User: A tryptophan in a loop stands out in this site on a DUF3291 domain-containing protein from Bacillales. What does a minibinder need there?

The target is: MLISVTRVRLKGRWALPFFIYHIVRSNQQLNGAAGMLHSDLTRDSWIVGWTMSAWENKDRMLEYRNRGDHAKAMRIARRIGDEFEAVHWEADTIPSWTEAKTRLHQKYGRKSDTRKR

The starting binder is: NDADDPDSPAARFFDLQQFGQFWTSILAKVAIGGAKELEKAKKEFDANSEDELKFFLTMLKTFIKAMKEIPGGKAFLAN

This is the structural model for those sequences.
Amino acid sequence: MLISVTRVRLKGRWALPFFIYHIVRSNQQLNGAAGMLHSDLTRDSWIVGWTMSAWENKDRMLEYRNRGDHAKAMRIARRIGDEFEAVHWEADTIPSWTEAKTRLHQKYGRKSDTRKR
Amino acid sequence: NDADDPDSPAARFFDLQQFGQFWTSILAKVAIGGAKELEKAKKEFDANSEDELKFFLTMLKTFIKAMKEIPGGKAFLAN
């Protein structure tokens, strides 16, 4: 199965209320997509969040990722987002968050996140 | 390749949607569950300072306002 892990850092705490408003107004949902085997969410801080998803294969993940209004998403990302990081790999089991975070930070040349708050 | 590119439109959209749903999921539980769910959220997310609690309540108010403006949102909140 394909494991996909993402890390998002917002520009500041001010971005969260704005982002919450737009997500609810857009009525977008990430409910169980075709070929998604697992999903989990965690945070490091108010503005740093992590997502994990597991997929039957890469094509299922790409079908899901390519949904929606990409132009609107890009405008929102430019306004409120600071860092967008992702890593994915093939695995037989769901990794721990410790392993997932380690793999992402290694991809970006770090041992851990140095900006916690 | 778009799947491997963190700057691709698909990756940015996917990342933003998932991170936002993390917060809306928590806010929905508190909006429905009231004081009991608020106490759980305070412990789980280290919202122990007066400043952090005020910020959480600001996000909750924003969530409730937005929910009241969409179809079915008021019914959802009434549960």

Expert: We can compare each binder mutant with the baseline, meaning the best design so far. Every structure and outcome here reflects a computed picture of the interface rather than an experiment.

User: In binder helix 3, F55 rests against target R13, L16, P17 and that tryptophan, W46. What does F55L do?

Expert: It is predicted to be helpful and becomes the baseline. Leucine keeps those contacts except L16, and binder W23 gains a hydrogen bond to the target W46 backbone. A smaller hydrophobic side chain may let its neighbors settle.

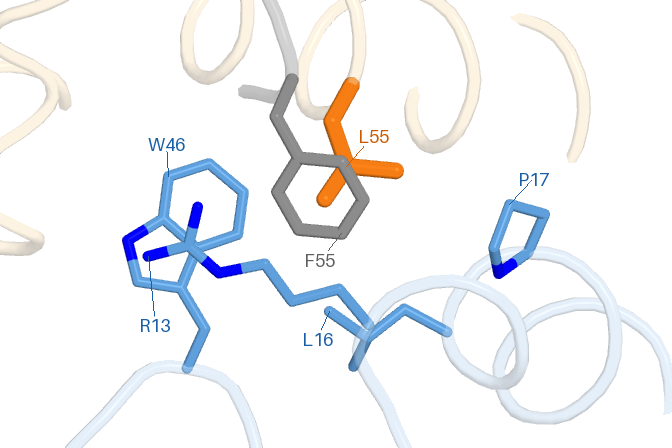
F55L beside target R13, L16, P17 and W46, with the old side chain gray, the new one orange and target residues blue. In every panel, a dashed line is a polar contact in that particular model; the discussion ignores those that don't recur across predictions.

User: What about A10Y+E69L? Binder A10 touches target R65, while E69 hydrogen-bonds to target Y21 and pairs with R25.

Expert: Expect this pair to hurt badly. No reliable bound arrangement emerges. Tyrosine's bulk or the loss of glutamate's polar partnerships could be responsible.

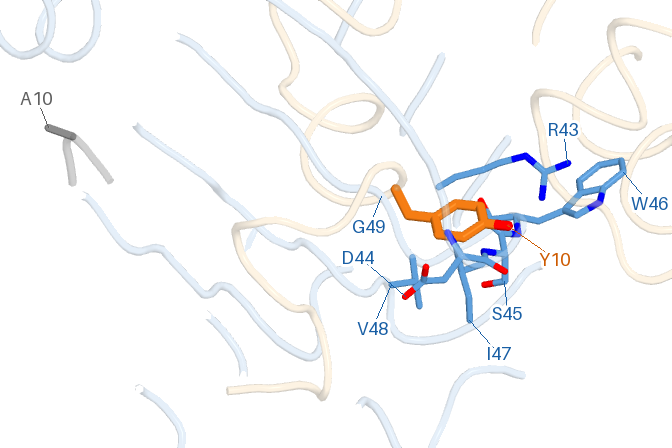
A10Y overlaid on the baseline pose, with target R43, W46 and I47.

User: And F14K? This helix 1 ring lies against target T6, W55, Y64 and R65.

Expert: On this baseline it is predicted to be very harmful. The binder's placement becomes uncertain, perhaps because nothing here compensates for the lost aromatic packing.

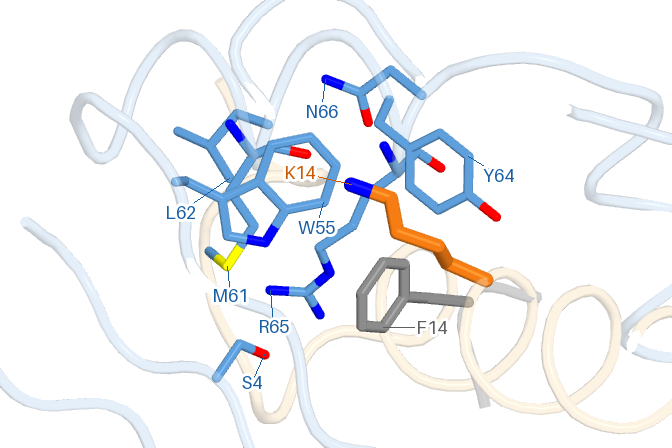
F14K overlaid on the baseline pose, with target W55, Y64 and R65.

User: How does D7N+F22Y fare? Binder loop residue D7 grazes target M74, and F22 in helix 1 leans on target R43.

Expert: It is expected to help, and both substitutions carry forward. Y22 touches target L41 and hydrogen-bonds to R43, while N7 only brushes target F84. The added hydroxyl is a plausible cause, though its effect isn't isolated.

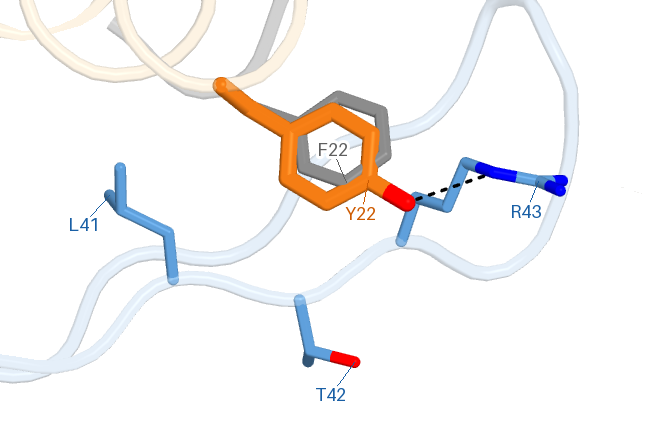
F22Y with target L41, T42 and R43.

User: Consider F19E+E44Q+F63L. Binder F19 sits among target V8, L10, F19 and I47 through G49. E44 skims target R43, and F63 meets target I20 and V24.

Expert: This mutant is predicted to be very harmful. E19 forms a salt bridge with target R43 but keeps only F19 of its old partners. Q44 has no stable contact, and L63 retains both. Putting a charge in a hydrophobic pocket is the likeliest problem.

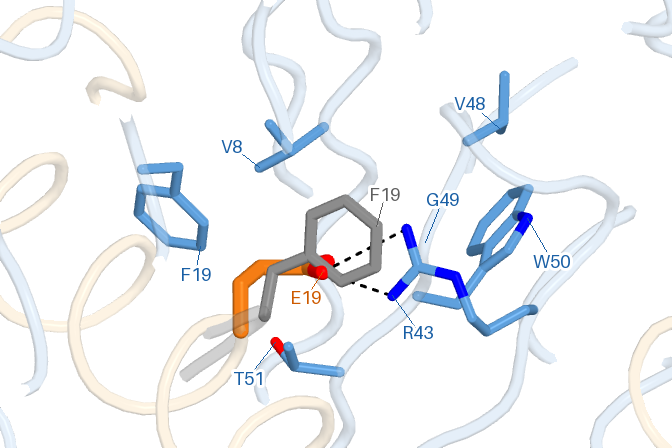
F19E with target V8, F19, R43 and V48.

User: What about D4G+L16E? Binder D4 pairs with target K58 and touches H88, while binder L16 nestles against target F19, A77 and F84.

Expert: These are expected to hurt severely, leaving no dependable pose. Glutamate probably suits that nonpolar patch poorly, and glycine gives up a salt bridge.

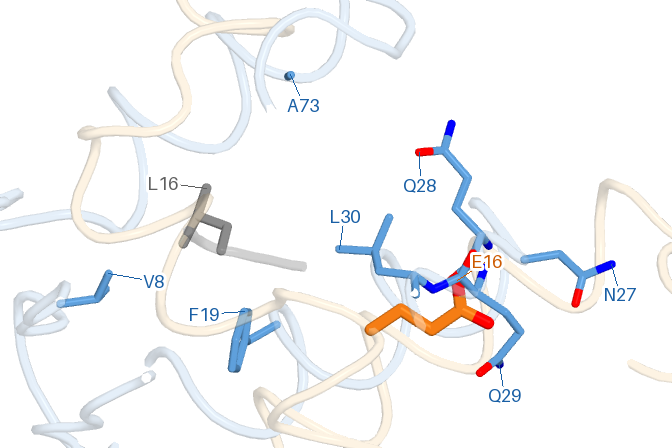
L16E overlaid on the baseline pose, with target V8, F19 and A73.

User: And D15A+F45L? Binder D15 touches target T6 and V8 and pairs with R65. F45, in helix 2, meets target W46 and bonds through its backbone to R43.

Expert: The pair is predicted to be helpful and joins the baseline. A15 keeps target T6, L45 keeps target W46, and binder A11 now reaches target R65. Removing a charge beside the target's strand may outweigh the lost salt bridge, but either substitution could contribute.

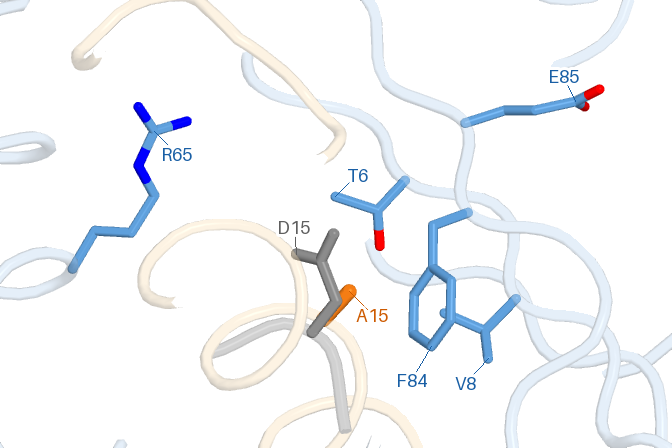
D15A with target T6, V8 and R65.

User: What happens with Q17I+W23V? Binder Q17 touches target Q28. W23 contacts target L16, I20 and W46, bonding to the W46 backbone.

Expert: It is expected to hurt greatly. I17 still meets target Q28, but V23 keeps only target I20, and binder F19 loses some packing. Valine likely cannot replace tryptophan's broad ring or its hydrogen bond donor.

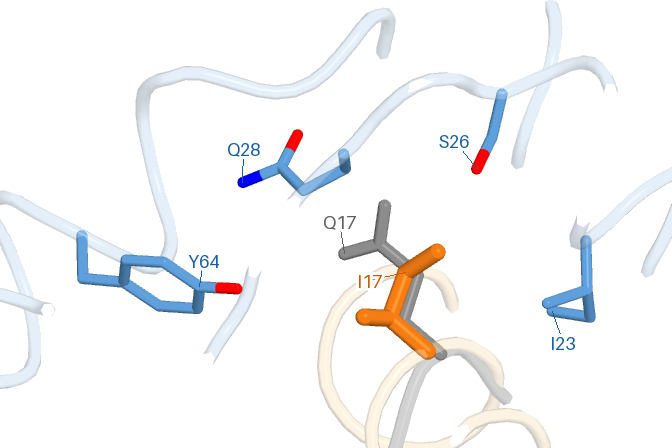
Q17I with target I23, S26 and Q28.

User: How about A3D+Q17L+F19W? Binder A3 bonds through its backbone to target R65, Q17 meets target Q28, and binder F19 fills its hydrophobic pocket.

Expert: Together they are predicted to be harmless but no gain, so the baseline stays. D3 touches target L62, and L17 target L30. W19 keeps most pocket contacts and bonds to the target T42 backbone, while binder W23 loses its hydrogen bond. Gains and losses may cancel.

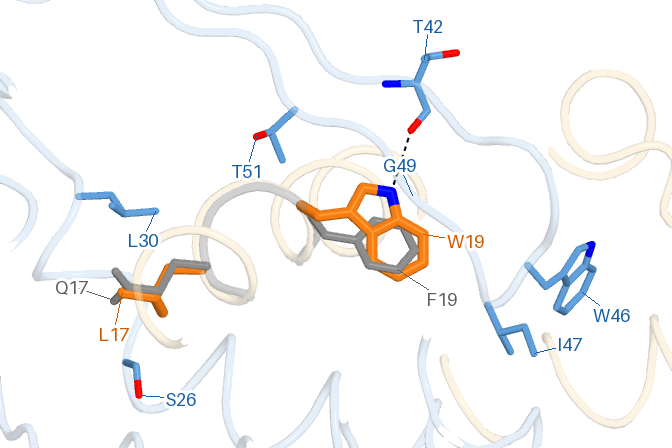
F19W and Q17L with target L30, T42, I47 and G49.

User: And A11I+D46A+A66I? Binder A11 touches target R65, D46 has no regular partner, and A66 meets target Y21 and V24.

Expert: The expected effect is neutral, and none is kept. I11 adds target A86 and I66 adds target R25, but binder E69 loses hydrogen bonds, possibly offsetting the extra packing.

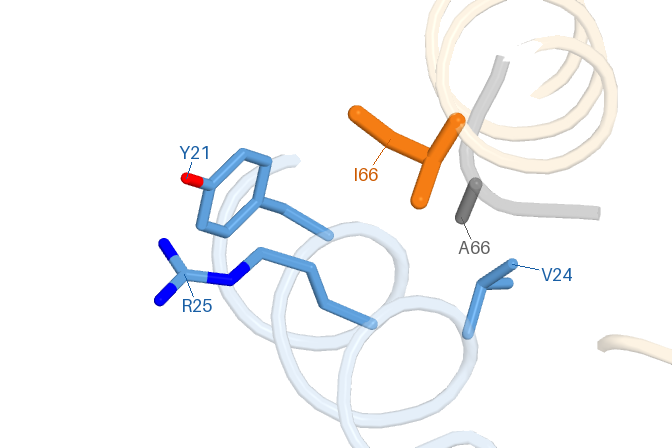
A66I with target Y21, V24 and R25.

User: What of A10L+F14K+L45I? Binder A10 now touches target N66 and H70, F14 target Y64 and R65, and L45 target W46.

Expert: This combination is predicted to be helpful and becomes the baseline. L10 extends over target R67 and G68. K14 keeps the ring's partners and bonds to the target R67 backbone, while I45 adds a backbone bond to target R43. Near the binder's N-terminus, A3 bonds to target N66 and D4 to target R65. Since F14K alone fares badly on an earlier baseline, lysine's value seems to depend on its surroundings.

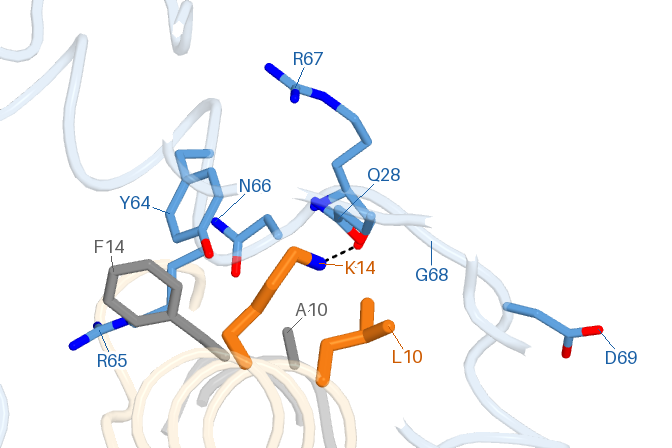
A10L and F14K with target Y64 through G68.

User: Binder R12, in helix 1, lies against target F84. What does R12W do?

Expert: It is expected to hurt badly. Tryptophan adds target M74, yet those new N-terminal bonds disappear. A rigid, bulky ring may shift this end of the binder.

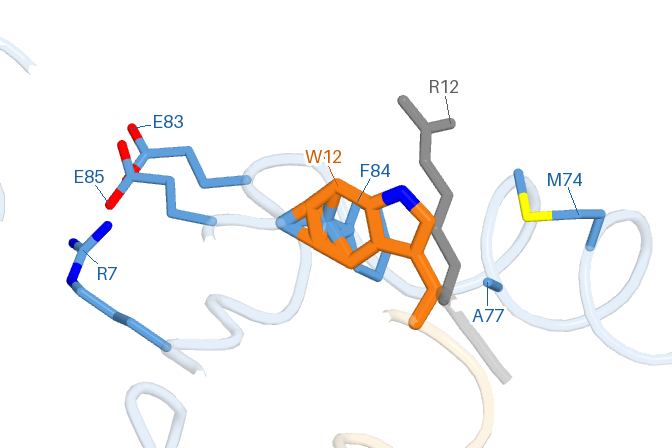
R12W with target M74, A77 and F84.

User: And K14G+L16E? Binder K14 engages target Y64, R65 and R67, and binder L16 still meets target F19, A77 and F84.

Expert: The prediction is strongly harmful. G14 has no lasting contact, and E16 retains only target F19. Charge again seems ill suited to this patch, and glycine may also loosen the helix.

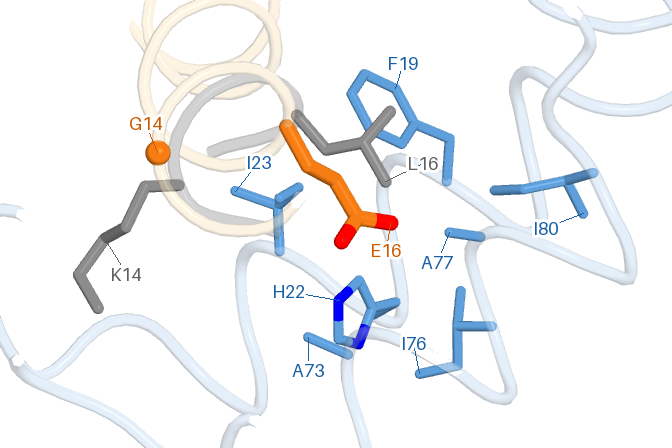
L16E and K14G with target F19, I76 and A77.

User: How does R12F+E52D fare? Binder R12 touches target F84, while E52 in helix 3 rests on target W46 and forms a salt bridge with R13.

Expert: It is expected to hurt severely, with no trustworthy placement. A ring at position 12 may again fit poorly, and aspartate may be too short for the salt bridge.

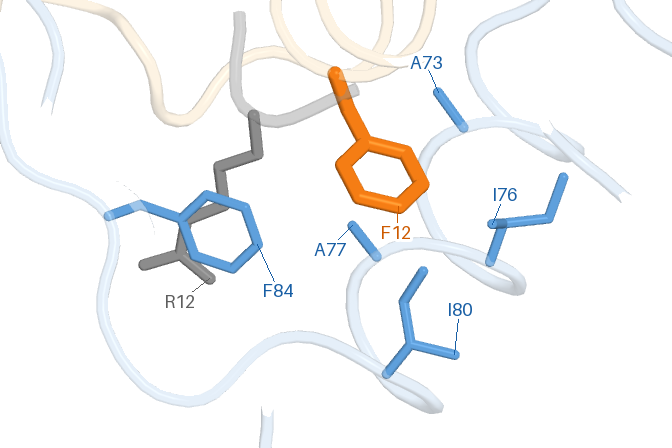
R12F overlaid on the baseline pose, with target A77, I80 and F84.

User: What about E44D+E52H? Binder E44 brushes target R43, and E52 has those same R13 and W46 contacts.

Expert: This too is predicted to be very harmful, and the pose is unresolved. Because E44 is peripheral, losing the negative charge facing target R13 is the likelier cause.

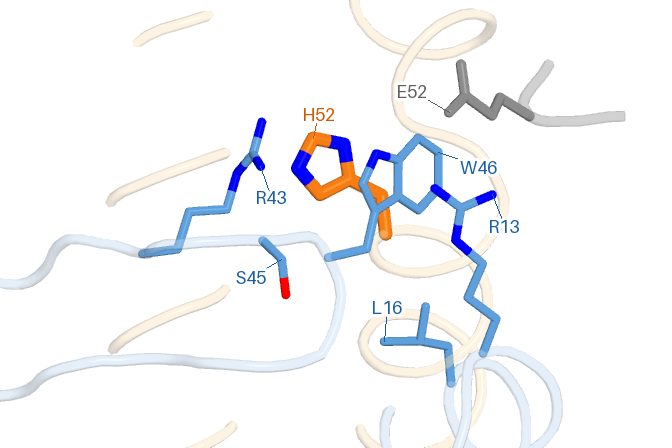
E52H overlaid on the baseline pose, with target R13 and W46.

User: And Y22W+E69W? Binder Y22 touches target L41 and bonds to R43, while E69 links to target Y21 and R25.

Expert: Expect these to hurt greatly. No convincing complex forms in the prediction. Both swap a polar group for a large ring, so lost bonds or crowding could explain it.

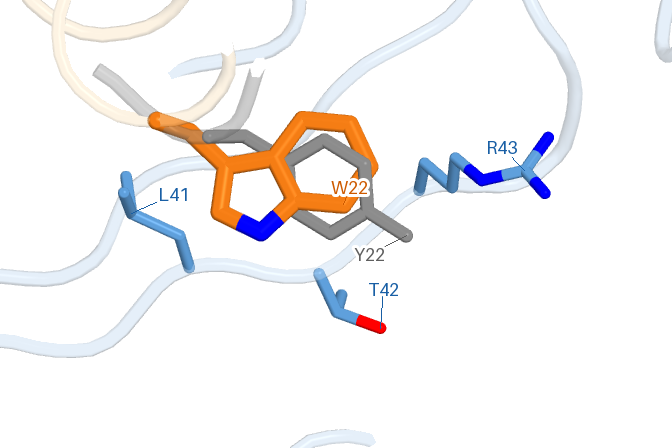
Y22W with target L41, T42 and R43.

User: Consider K14D+Y22M. Binder K14 bonds to the target R67 backbone, and Y22 to target R43.

Expert: This mutant is predicted to be harmful, though less drastically. D14 pairs with target R65, and M22 lies along target L41 through R43. Both old hydrogen bonds vanish, along with the newer N-terminal bonds, which probably outweighs the added salt bridge.

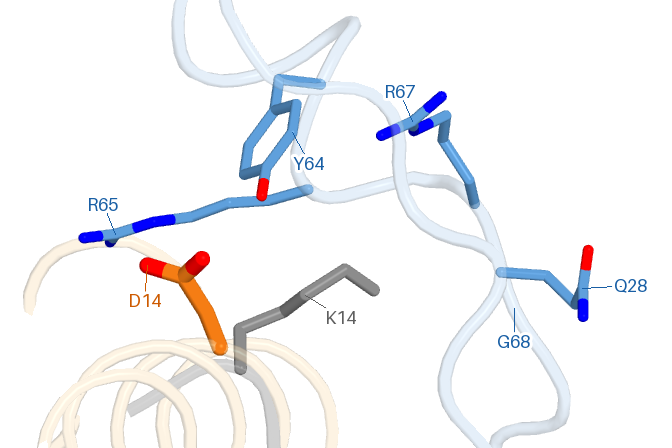
K14D with target Y64, R65 and R67.

User: What does Q18M+G20N do? In binder helix 1, Q18 touches target T51, and G20 grazes target F19 and I23.

Expert: It is expected to hurt badly. M18 keeps target T51, and N20 presses more fully on target F19 and I23. The newer N-terminal bonds are lost again, but the local contacts don't explain so large a drop.

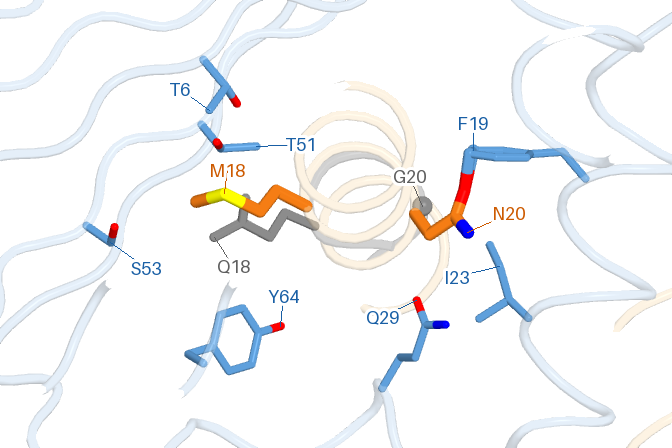
Q18M and G20N with target F19, I23 and T51.

User: Which design ranks best overall, and what does this target want?

Expert: The best carries D7N+A10L+F14K+D15A+F22Y+F45I+F55L, together expected to help greatly compared with the start.

Its sequence is: NDADDPNSPLARFKALQQFGQYWTSILAKVAIGGAKELEKAKKEIDANSEDELKLFLTMLKTFIKAMKEIPGGKAFLAN

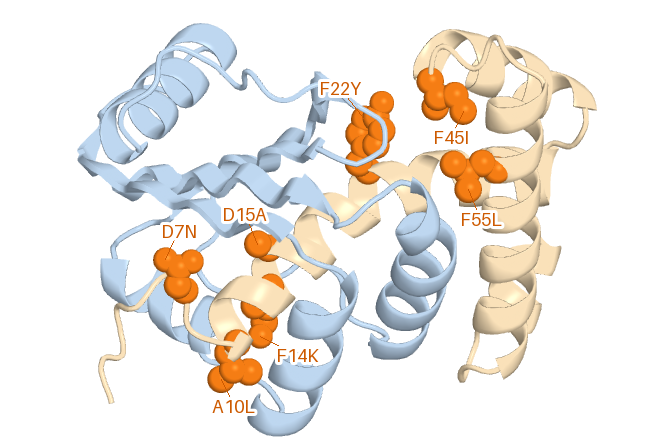
The whole final complex, with the target pale blue, the binder pale orange and side chains that differ from the start as orange spheres.

The predictions favor a hydrophobic core on binder helix 1: leucine at 16 against target F19, A77 and F84, an aromatic ring at 19 beside target L10 and V48, and tryptophan at 23 against target I20 and W46. Around that target tryptophan, they favor medium-sized aliphatic side chains at binder positions 45 and 55.

At the edges, the preferred designs keep specific polar partners: binder Y22 with target R43, binder E52 with target R13, and binder E69 with target Y21 and R25. They retain arginine at binder 12 and accept alanine at 15, while lysine at 14 is favored only in the company of binder L10 and I45.

The predictions disfavor acids at binder 16 or 19, aromatic rings at 12, a small residue at 23, and giving up those polar partnerships for bulk. Most of these preferences come from combined substitutions, so each position's share remains an inference.